# Nanobody variants against a Rhodococcus Ig-like domain-containing protein

The target is an Ig-like domain-containing protein from Rhodococcus.

Target sequence: MNTDGWTERWPQHPVIRTFDPPRPVRVDIGKALPLGRGGAARADYVSMRVKSSAVCLSGLLPALQTHWFQIFDGQWCAAITVYVTDAAGSNSLELDMIVTADAISEPPSPSS

Starting nanobody, numbered sequentially along the chain: QLQLVESGGGLVQPGGSLRLSCEASGFSVRNKIVGWYRQAPGKQRELVAFIVPGDKAYYADSVKGRFTISRDNAKNTVYLQMNSLRPEDTAIYYCATDVVGGGGTPGSESYWGKGTPVTVSS

Computed backbone of the complex, before any changes:
């Protein structure tokens, strides 16, 4: 994400905070994009071709957080790149998103 | 069974080189973010490098220019080439990936190897 057009008015209190390198995170797509559909009946009508080839945009996905942005109401949003696949994992693409902080989490680590 | 196995650690003189390997079993590394982490005695585990789908690589500032991460999808293996090693690089090195559900993988699990020790000493 390019932030070159932005000059901090208050450099000691920046509203754009950058991760270099980007920070690995998980994104909860249900929180980031509340795609509430009309229920399970629609899923029953979907062909096997669509189910096998469609972009899997649901659940927890791997992502890289590049920035925090403080938006006009004072909350902090995450700028992320999300890695999405088809069902088989044979294709991958990048999606850039701005999400609320509660939609991301750090990957678990074996702390023991 | 899903597994990561690190190898290639050992004792090396300052300025020396080592290549670490992380071989995955039971899943493909192709569409994963795979990272190398290290933990020195008495310190927190830190991210050293990671590679993303499409093979772009990222590095902690402390290792930029000295370490190179790469991936061989045919061997299902991720490598860490460590050059110009310093005593402060002494640590147990772990590879890890987050196997999450985007590609049809059951559950959301982080997978870590058992680690490979690296000692940089005179």
């Amino acid at each position: 994400m390019n932030t070159d057009g932005w000059t901090e008015r208050w450099p000691q209190h920046p509203v754009i905070r950058t991760f270099d390198p980007p920070r690995p995170v998980r994104v909860d797509i249900g929180k980031a994009l509340p795609l509430g559909r009309g229920g399970a009946a629609r899923a029953d009508y979907v062909s096997m071709r669509v189910k096998s080839s469609a972009v899997c945009l649901s659940g927890l996905l791997p992502a890289l957080q590049t920035h925090w942005f403080q938006i006009f109401d004072g909350q902090w949003c995450a700028a992320i790149t999300v890695y999405v696949t088809d069902a088989a994992g044979s294709n991958s693409l990048e999606l850039d998103m701005i999400v609320t902080a509660d939609a991301i989490s750090e990957p678990p680590s074996p702390s023991s | 069974q899903l597994q990561l196995v690190e190898s290639g650690g050992g004792l090396v003189q300052p300025g020396g080189s080592l290549r670490l390997s992380c071989e995955a079993s039971g899943f493909s590394v192709r569409n994963k973010i795979v990272g190398w982490y290290r933990q020195a005695p008495g310190k927190q585990r830190e991210l050293v490098a990671f590679i993303v789908p499409g093979d772009k690589a990222y590095y902690a500032d402390s290792v930029k220019g000295r370490f190179t991460i790469s991936r061989d999808n045919a061997k299902n293996t991720v490598y860490l080439q460590m050059n110009s090693l310093r005593p402060e690089d002494t640590a147990i090195y772990y590879c890890a990936t987050d196997v999450v559900g985007g590609g049809g993988t059951p559950g959301s699990e982080s997978y870590w190897g058992k680690g490979t020790p690296v000692t940089v000493s005179s």

All structures here are computed, so every effect on binding is a prediction rather than a measurement.

## D98P

The D98P variant outperforms the starting nanobody in silico and becomes the current lead. In the binder's CDR3 loop, D98 forms a salt bridge with target R26; proline gives this up and rests against target P107. Neighboring binder V99 gains contact with target R26 and L60, while binder V100 loses target L60 and L61. Repacking of the loop may outweigh the lost charge pair.

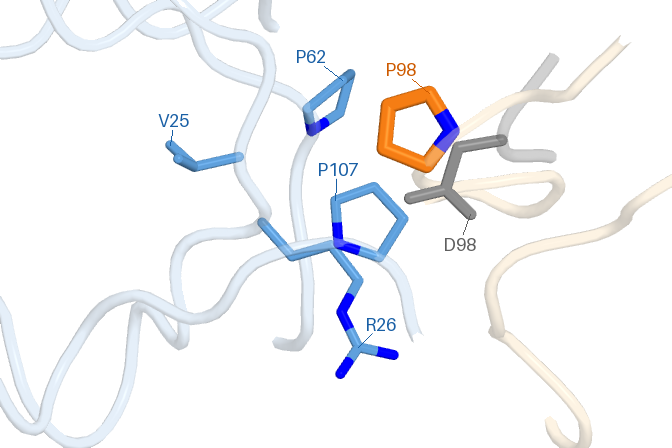
D98P, with the old side chain in gray, the new one in orange, and target V25, R26, P62 and P107 in blue. Here and below, any dashes link polar atoms that lie close in one sampled model; the text counts only contacts that most of the models share.

## N31Y/P98A/G103T

Predicted affinity falls with N31Y/P98A/G103T, so the current lead stands. In CDR1, tyrosine adds packing against target T85 and G89 and keeps the hydrogen bond to the G89 backbone, but loses the one to target S90. In CDR3, A98 still meets target P107, and T103 reaches target C56. The added packing evidently does not suffice, though no single change can be blamed.

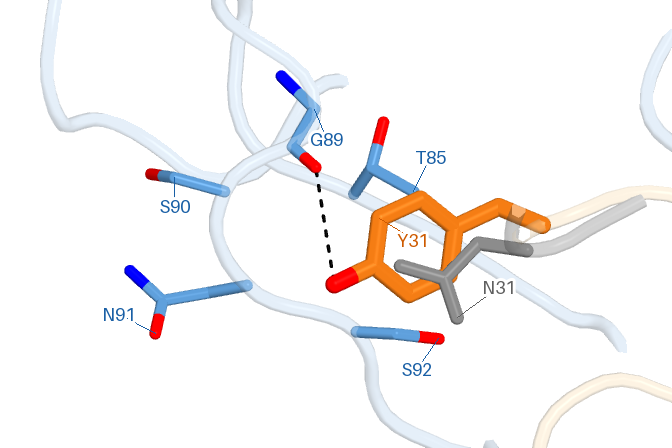
N31Y beside target T85, G89, S90 and S92.

## P98E/T105Y/S108A

P98E/T105Y/S108A is superior by the score, and all three CDR3 changes carry forward. Glutamate restores the salt bridge to target R26 and lies against target P62. Binder A108 also touches R26 and forms a backbone hydrogen bond with target L60, which serine only grazes. Position 105 has no stable contact before or after. Glutamate's extra length may pair the charges more comfortably than the original aspartate, but its share is not isolated.

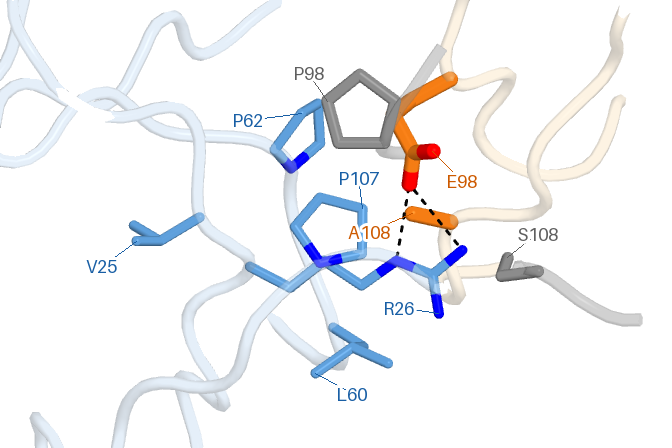
P98E and S108A near target R26, L60, P62 and P107.

## V52L/E98D/P106N

V52L/E98D/P106N underperforms the current lead by a wide margin in silico. In the lead, V52 of CDR2 touches target Y83, E98 pairs with target R26, and P106 meets target G59. The variant cannot be placed reliably on the target, so there are no new contacts to explain the loss.

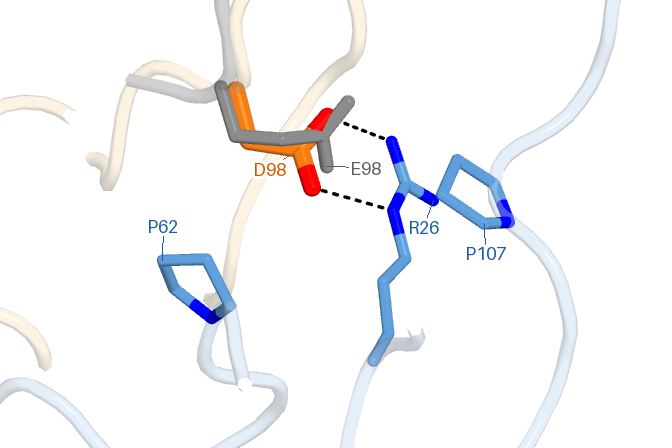
E98D with target R26, P62 and P107.

## S110T

With S110T alone, predicted affinity falls, and serine stays. Both side chains hydrogen-bond from CDR3 to target R26, and binder E98 even gains packing against that arginine. The contacts do not explain the decline; threonine's branched side chain may fit this position less easily.

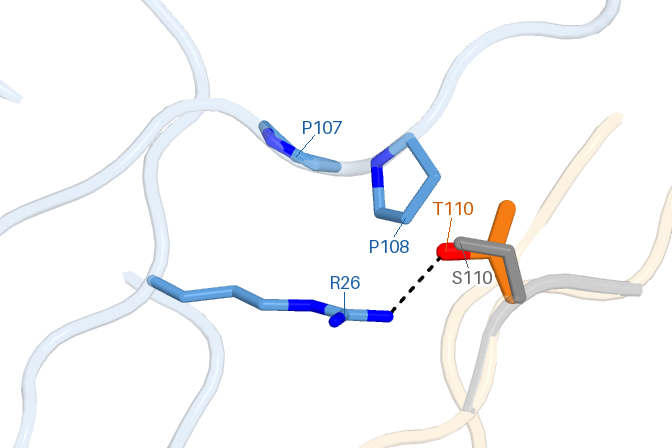
S110T beside target R26, P107 and P108.

## P53R/E98W/S110Y

The P53R/E98W/S110Y variant is far inferior to the current lead by the score. It replaces the CDR2 proline lying against target Y83, along with the glutamate and serine that bond to target R26. No dependable binding arrangement emerges. Crowding by larger side chains and loss of the acidic partner for R26 are plausible causes.

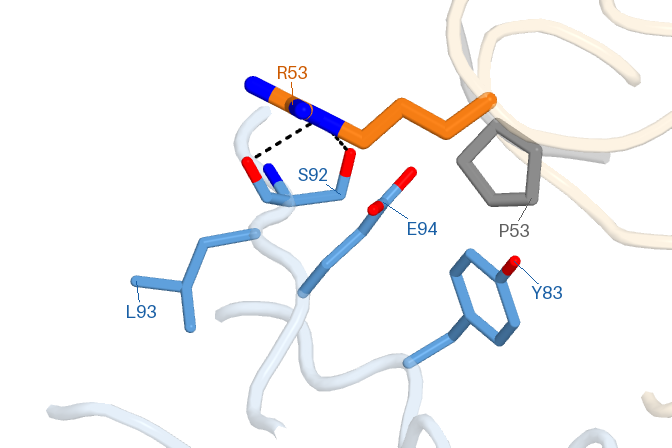
P53R with target Y83, S92, L93 and E94.

## I33L/P53M/P106Y

I33L/P53M/P106Y underperforms in silico and is set aside. In CDR1, L33 keeps target L64 but loses target Y83, while binder M53 extends beyond Y83 to target S92, L93 and E94. Binder Y106 gives up proline's contact with target G59, and binder N31 loses its hydrogen bonds to the target backbone. Methionine's wider reach apparently cannot offset these losses.

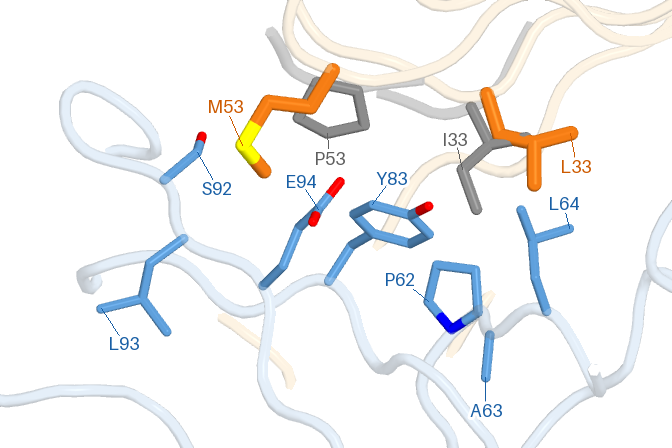
P53M and I33L among target L64, Y83, S92, L93 and E94.

## F50I/G104L/G107T

Predicted affinity rises with F50I/G104L/G107T, which becomes the current lead. In CDR2, the smaller I50 releases target P22 but retains target P24 and L64. In CDR3, two glycines with little or no contact acquire side chains: L104 meets target A43 and bonds through its backbone to target S58, while T107 settles against target L60. Framework R45 also gains a hydrogen bond to the backbone of target P110. Both a better hydrophobic fit and a less flexible loop could contribute.

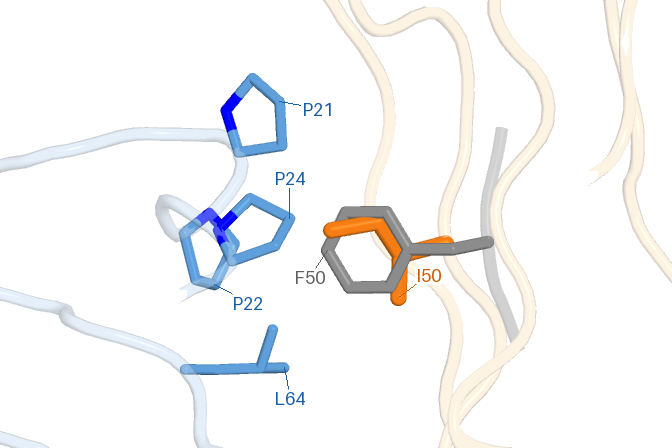
F50I beside target P21, P22, P24 and L64.

## R30Y/L104F/P106N

R30Y/L104F/P106N leaves predicted affinity about the same, and the current lead is kept. In CDR1, Y30 finds target S90, where arginine has no lasting contact. Binder F104 touches target A43 and K51 but loses the bond to target S58. Binder N106 adds hydrogen bonds to target C56 and S58. Meanwhile, binder Y105 and T107 lose their packing against target S58 and L60, respectively, so gains and losses may cancel.

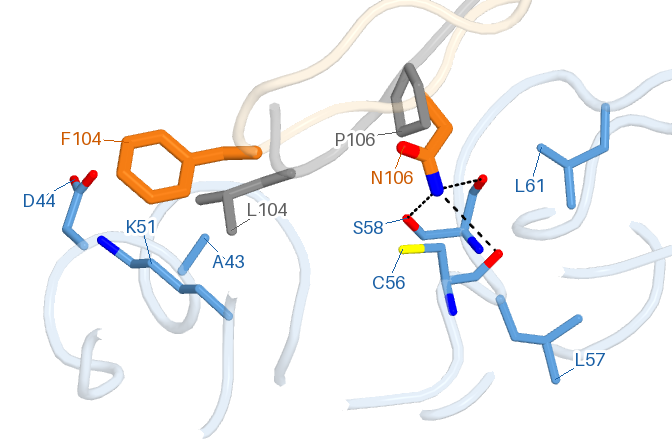
P106N and L104F near target A43, K51, C56, S58 and L61.

## I33L/Y59I/E98H

By the score, I33L/Y59I/E98H is far inferior to the current lead. Binder H98 touches target P107 instead of pairing with target R26. Binder L33 loses target A63, and the unchanged I50 loses target P24 and L64. Position 59 in CDR2 only skims the target with either residue. Disturbing the charge pair and the hydrophobic patch together may explain the size of the drop.

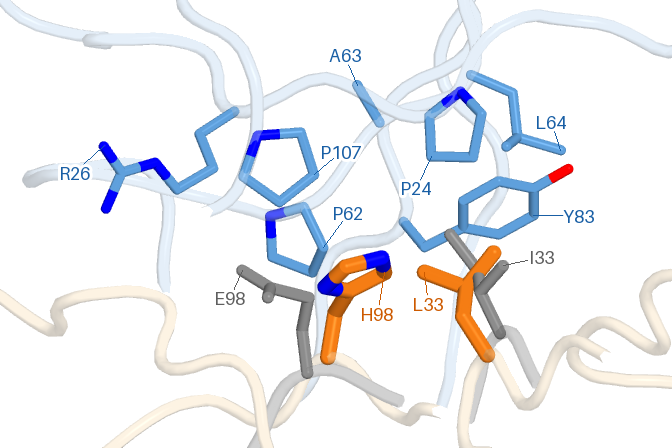
I33L and E98H with target R26, A63, L64, Y83 and P107.

## V52T/Y59F/T107L

V52T/Y59F/T107L performs on a par with the current lead in silico and is not adopted. Binder T52, similar in shape to valine, preserves the contact with target Y83. Binder F59 remains peripheral, and L107 only brushes target L60, where threonine sits more closely. Shape may matter more than strict hydrophobicity at position 52.

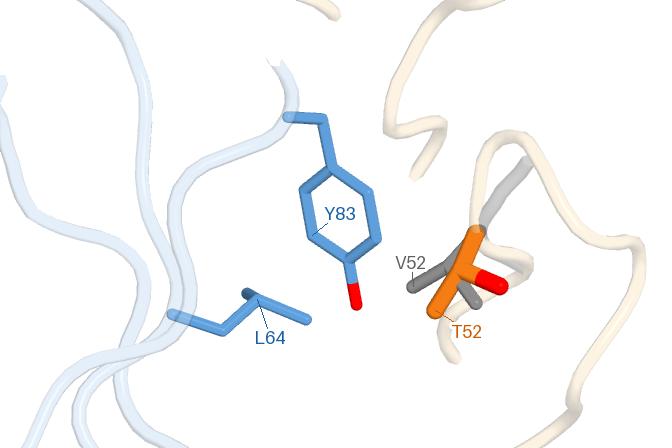
V52T beside target L64 and Y83.

## I33W/P53V/A108E

Predicted affinity falls sharply with I33W/P53V/A108E, and the current lead remains. In the lead, I33 fits against target A63, L64 and Y83, P53 shares Y83, and A108 adjoins target R26 and L60. The variant's placement is too uncertain to read contacts from. Tryptophan may be too large for position 33, but the other changes cannot be excluded.

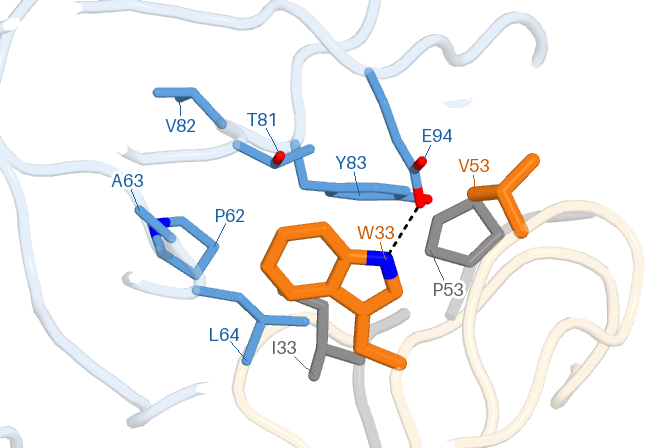
I33W and P53V with target A63, L64 and Y83.

## N31S/L104R/A108S

N31S/L104R/A108S is about level by the score, so nothing carries forward. The shorter binder S31 loses the hydrogen bond to target G89, and R104 gives up target A43 and the bond to target S58. Binder S108 preserves the backbone bonds to target R26 and L60 and adds contact with target L61. Positions 31 and 104 seem tolerant, unless gains elsewhere mask their cost.

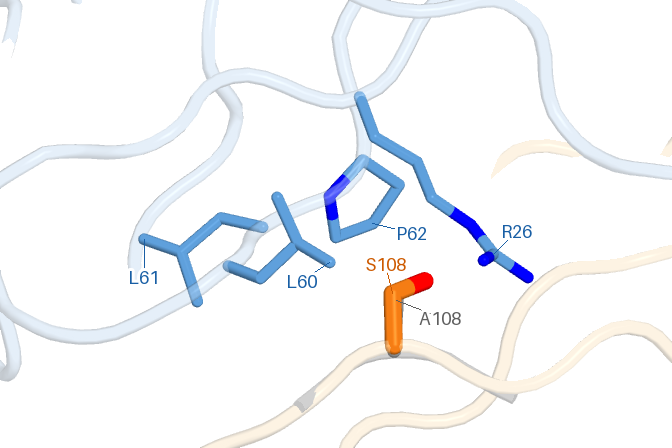
A108S near target R26, L60, L61 and P62.

## I33L/I50F/A108S

In silico, I33L/I50F/A108S greatly underperforms the current lead. Binder L33 trades target A63 for P62, and F50 trades target P24 for P22, while S108 again keeps its backbone bonds. Binder L47 and Y58 both lose target P21, and R45 loses its bond to target P110. Because A108S is tolerated in the preceding variant, the changes flanking target L64 are the likelier cause.

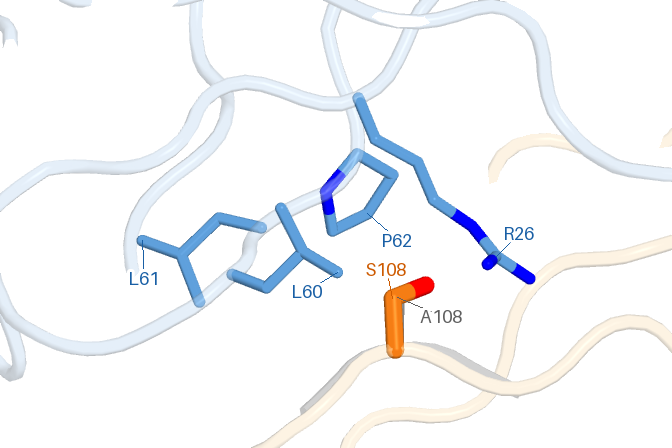
A108S with target R26, L60, L61 and P62.

## A108L

Predicted affinity holds roughly steady with A108L, and alanine stays. Leucine spreads across target R26, L60, L61 and P62, keeping the backbone bond to R26 but losing the one to L60. Binder E98 and V100 give up target P62 and L61, respectively. The larger side chain seems to take over its neighbors' packing with little net benefit.

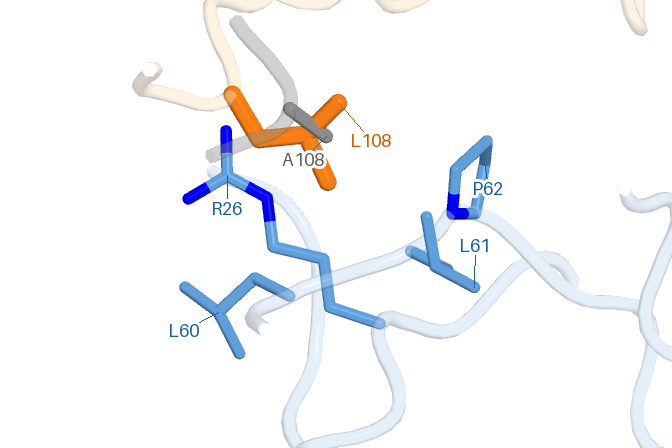
A108L beside target R26, L60, L61 and P62.

## I50Y

The single change I50Y is inferior to the current lead by the score. Tyrosine retains target P24 and L64 and adds P22, but binder I33 loses target A63, L47 loses target P24, and R45 loses its bond to target P110. The aromatic ring probably gains its own contact at the expense of the surrounding fit.

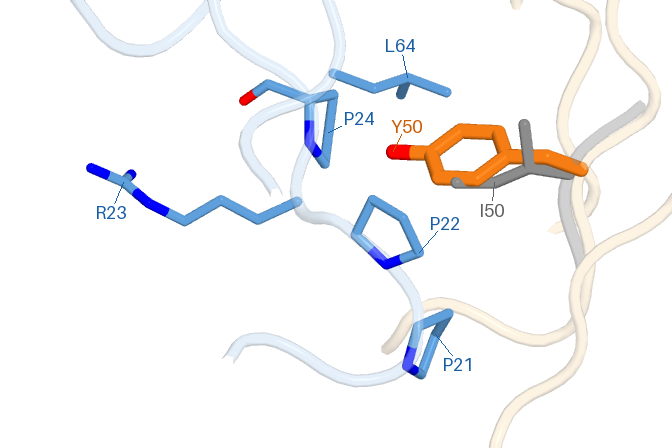
I50Y among target P21, P22, P24 and L64.

## Y58N/E98D/S110I

Y58N/E98D/S110I underperforms in silico, leaving the current lead in place. In CDR2, N58 still touches target P21 and P22, and binder D98 maintains the salt bridge to target R26. Binder I110 lies against target P107 and P108 but has no hydroxyl to bond with R26 or the P108 backbone. That loss is a plausible cause, although the changes are not separated.

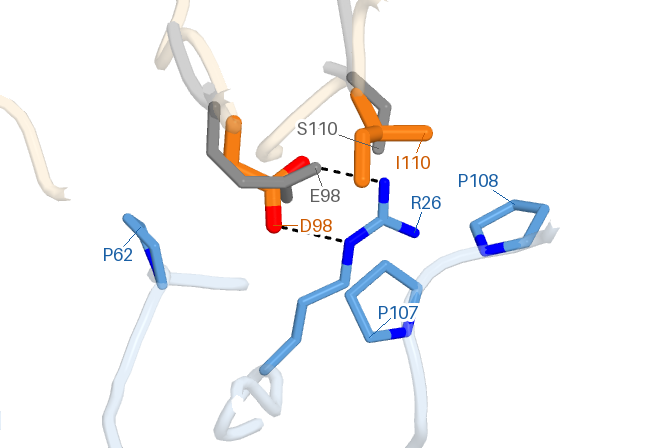
E98D and S110I near target R26, P62, P107 and P108.

## V52L/P106S/S110T

With V52L/P106S/S110T, predicted affinity falls far below that of the current lead. Binder L52 reaches target L64 as well as Y83, while I50 loses L64 and I33 loses target A63. Binder S106 keeps the backbone bond to target L60, but T110 loses the hydrogen bond to target P108. S110T is already unfavorable alone in an earlier lead, and leucine may add to the cost by crowding the hydrophobic patch.

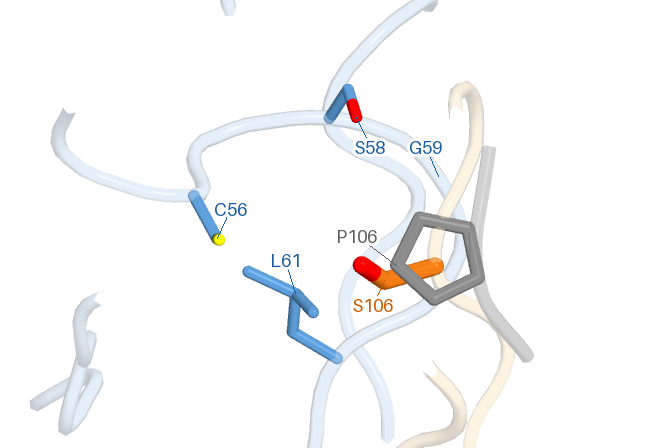
P106S beside target C56, S58, G59 and L61.

## F50I/D98E/G104L/T105Y/G107T/S108A

The best design overall is the lead established by F50I/G104L/G107T, which also carries D98E/T105Y/S108A relative to the start. It far outperforms the starting nanobody in silico, and its interface is modeled with confidence.

Final sequence: QLQLVESGGGLVQPGGSLRLSCEASGFSVRNKIVGWYRQAPGKQRELVAIIVPGDKAYYADSVKGRFTISRDNAKNTVYLQMNSLRPEDTAIYYCATEVVGGGLYPTAESYWGKGTPVTVSS

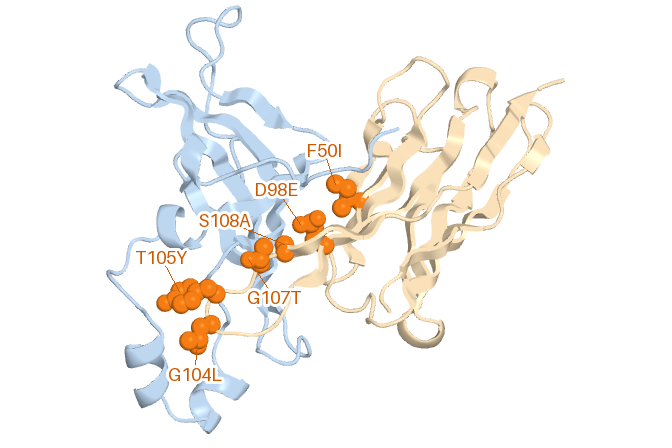
The final complex, with the target in pale blue, the binder in pale orange, and side chains that differ from the start as orange spheres.

## What the target wants from a binder

The predictions favor compact side chains against the hydrophobic surface formed by target P24, A63, L64 and Y83: isoleucine at binder positions 33 and 50, valine or threonine at 52, and proline at 53. Binder L47 and Y58 cover the nearby target prolines.

Around target R26, they favor glutamate at binder position 98 and serine at 110. A salt bridge alone is no guarantee, since proline outperforms the original aspartate in silico. Binder positions 106 and 108 bond to target L60 through their backbones, and this stretch of CDR3, including 104 and 107, accepts several side chains without further predicted gain.

The clearest changes to avoid are I50Y and S110T, each of which lowers predicted affinity alone. Leucine at 33 or 52, tryptophan at 33, replacements for P53, and aromatic residues at 98 appear only in unfavorable combinations, so the evidence against each is less direct. Overall, the predictions favor side chains that fit without displacing their neighbors from the target.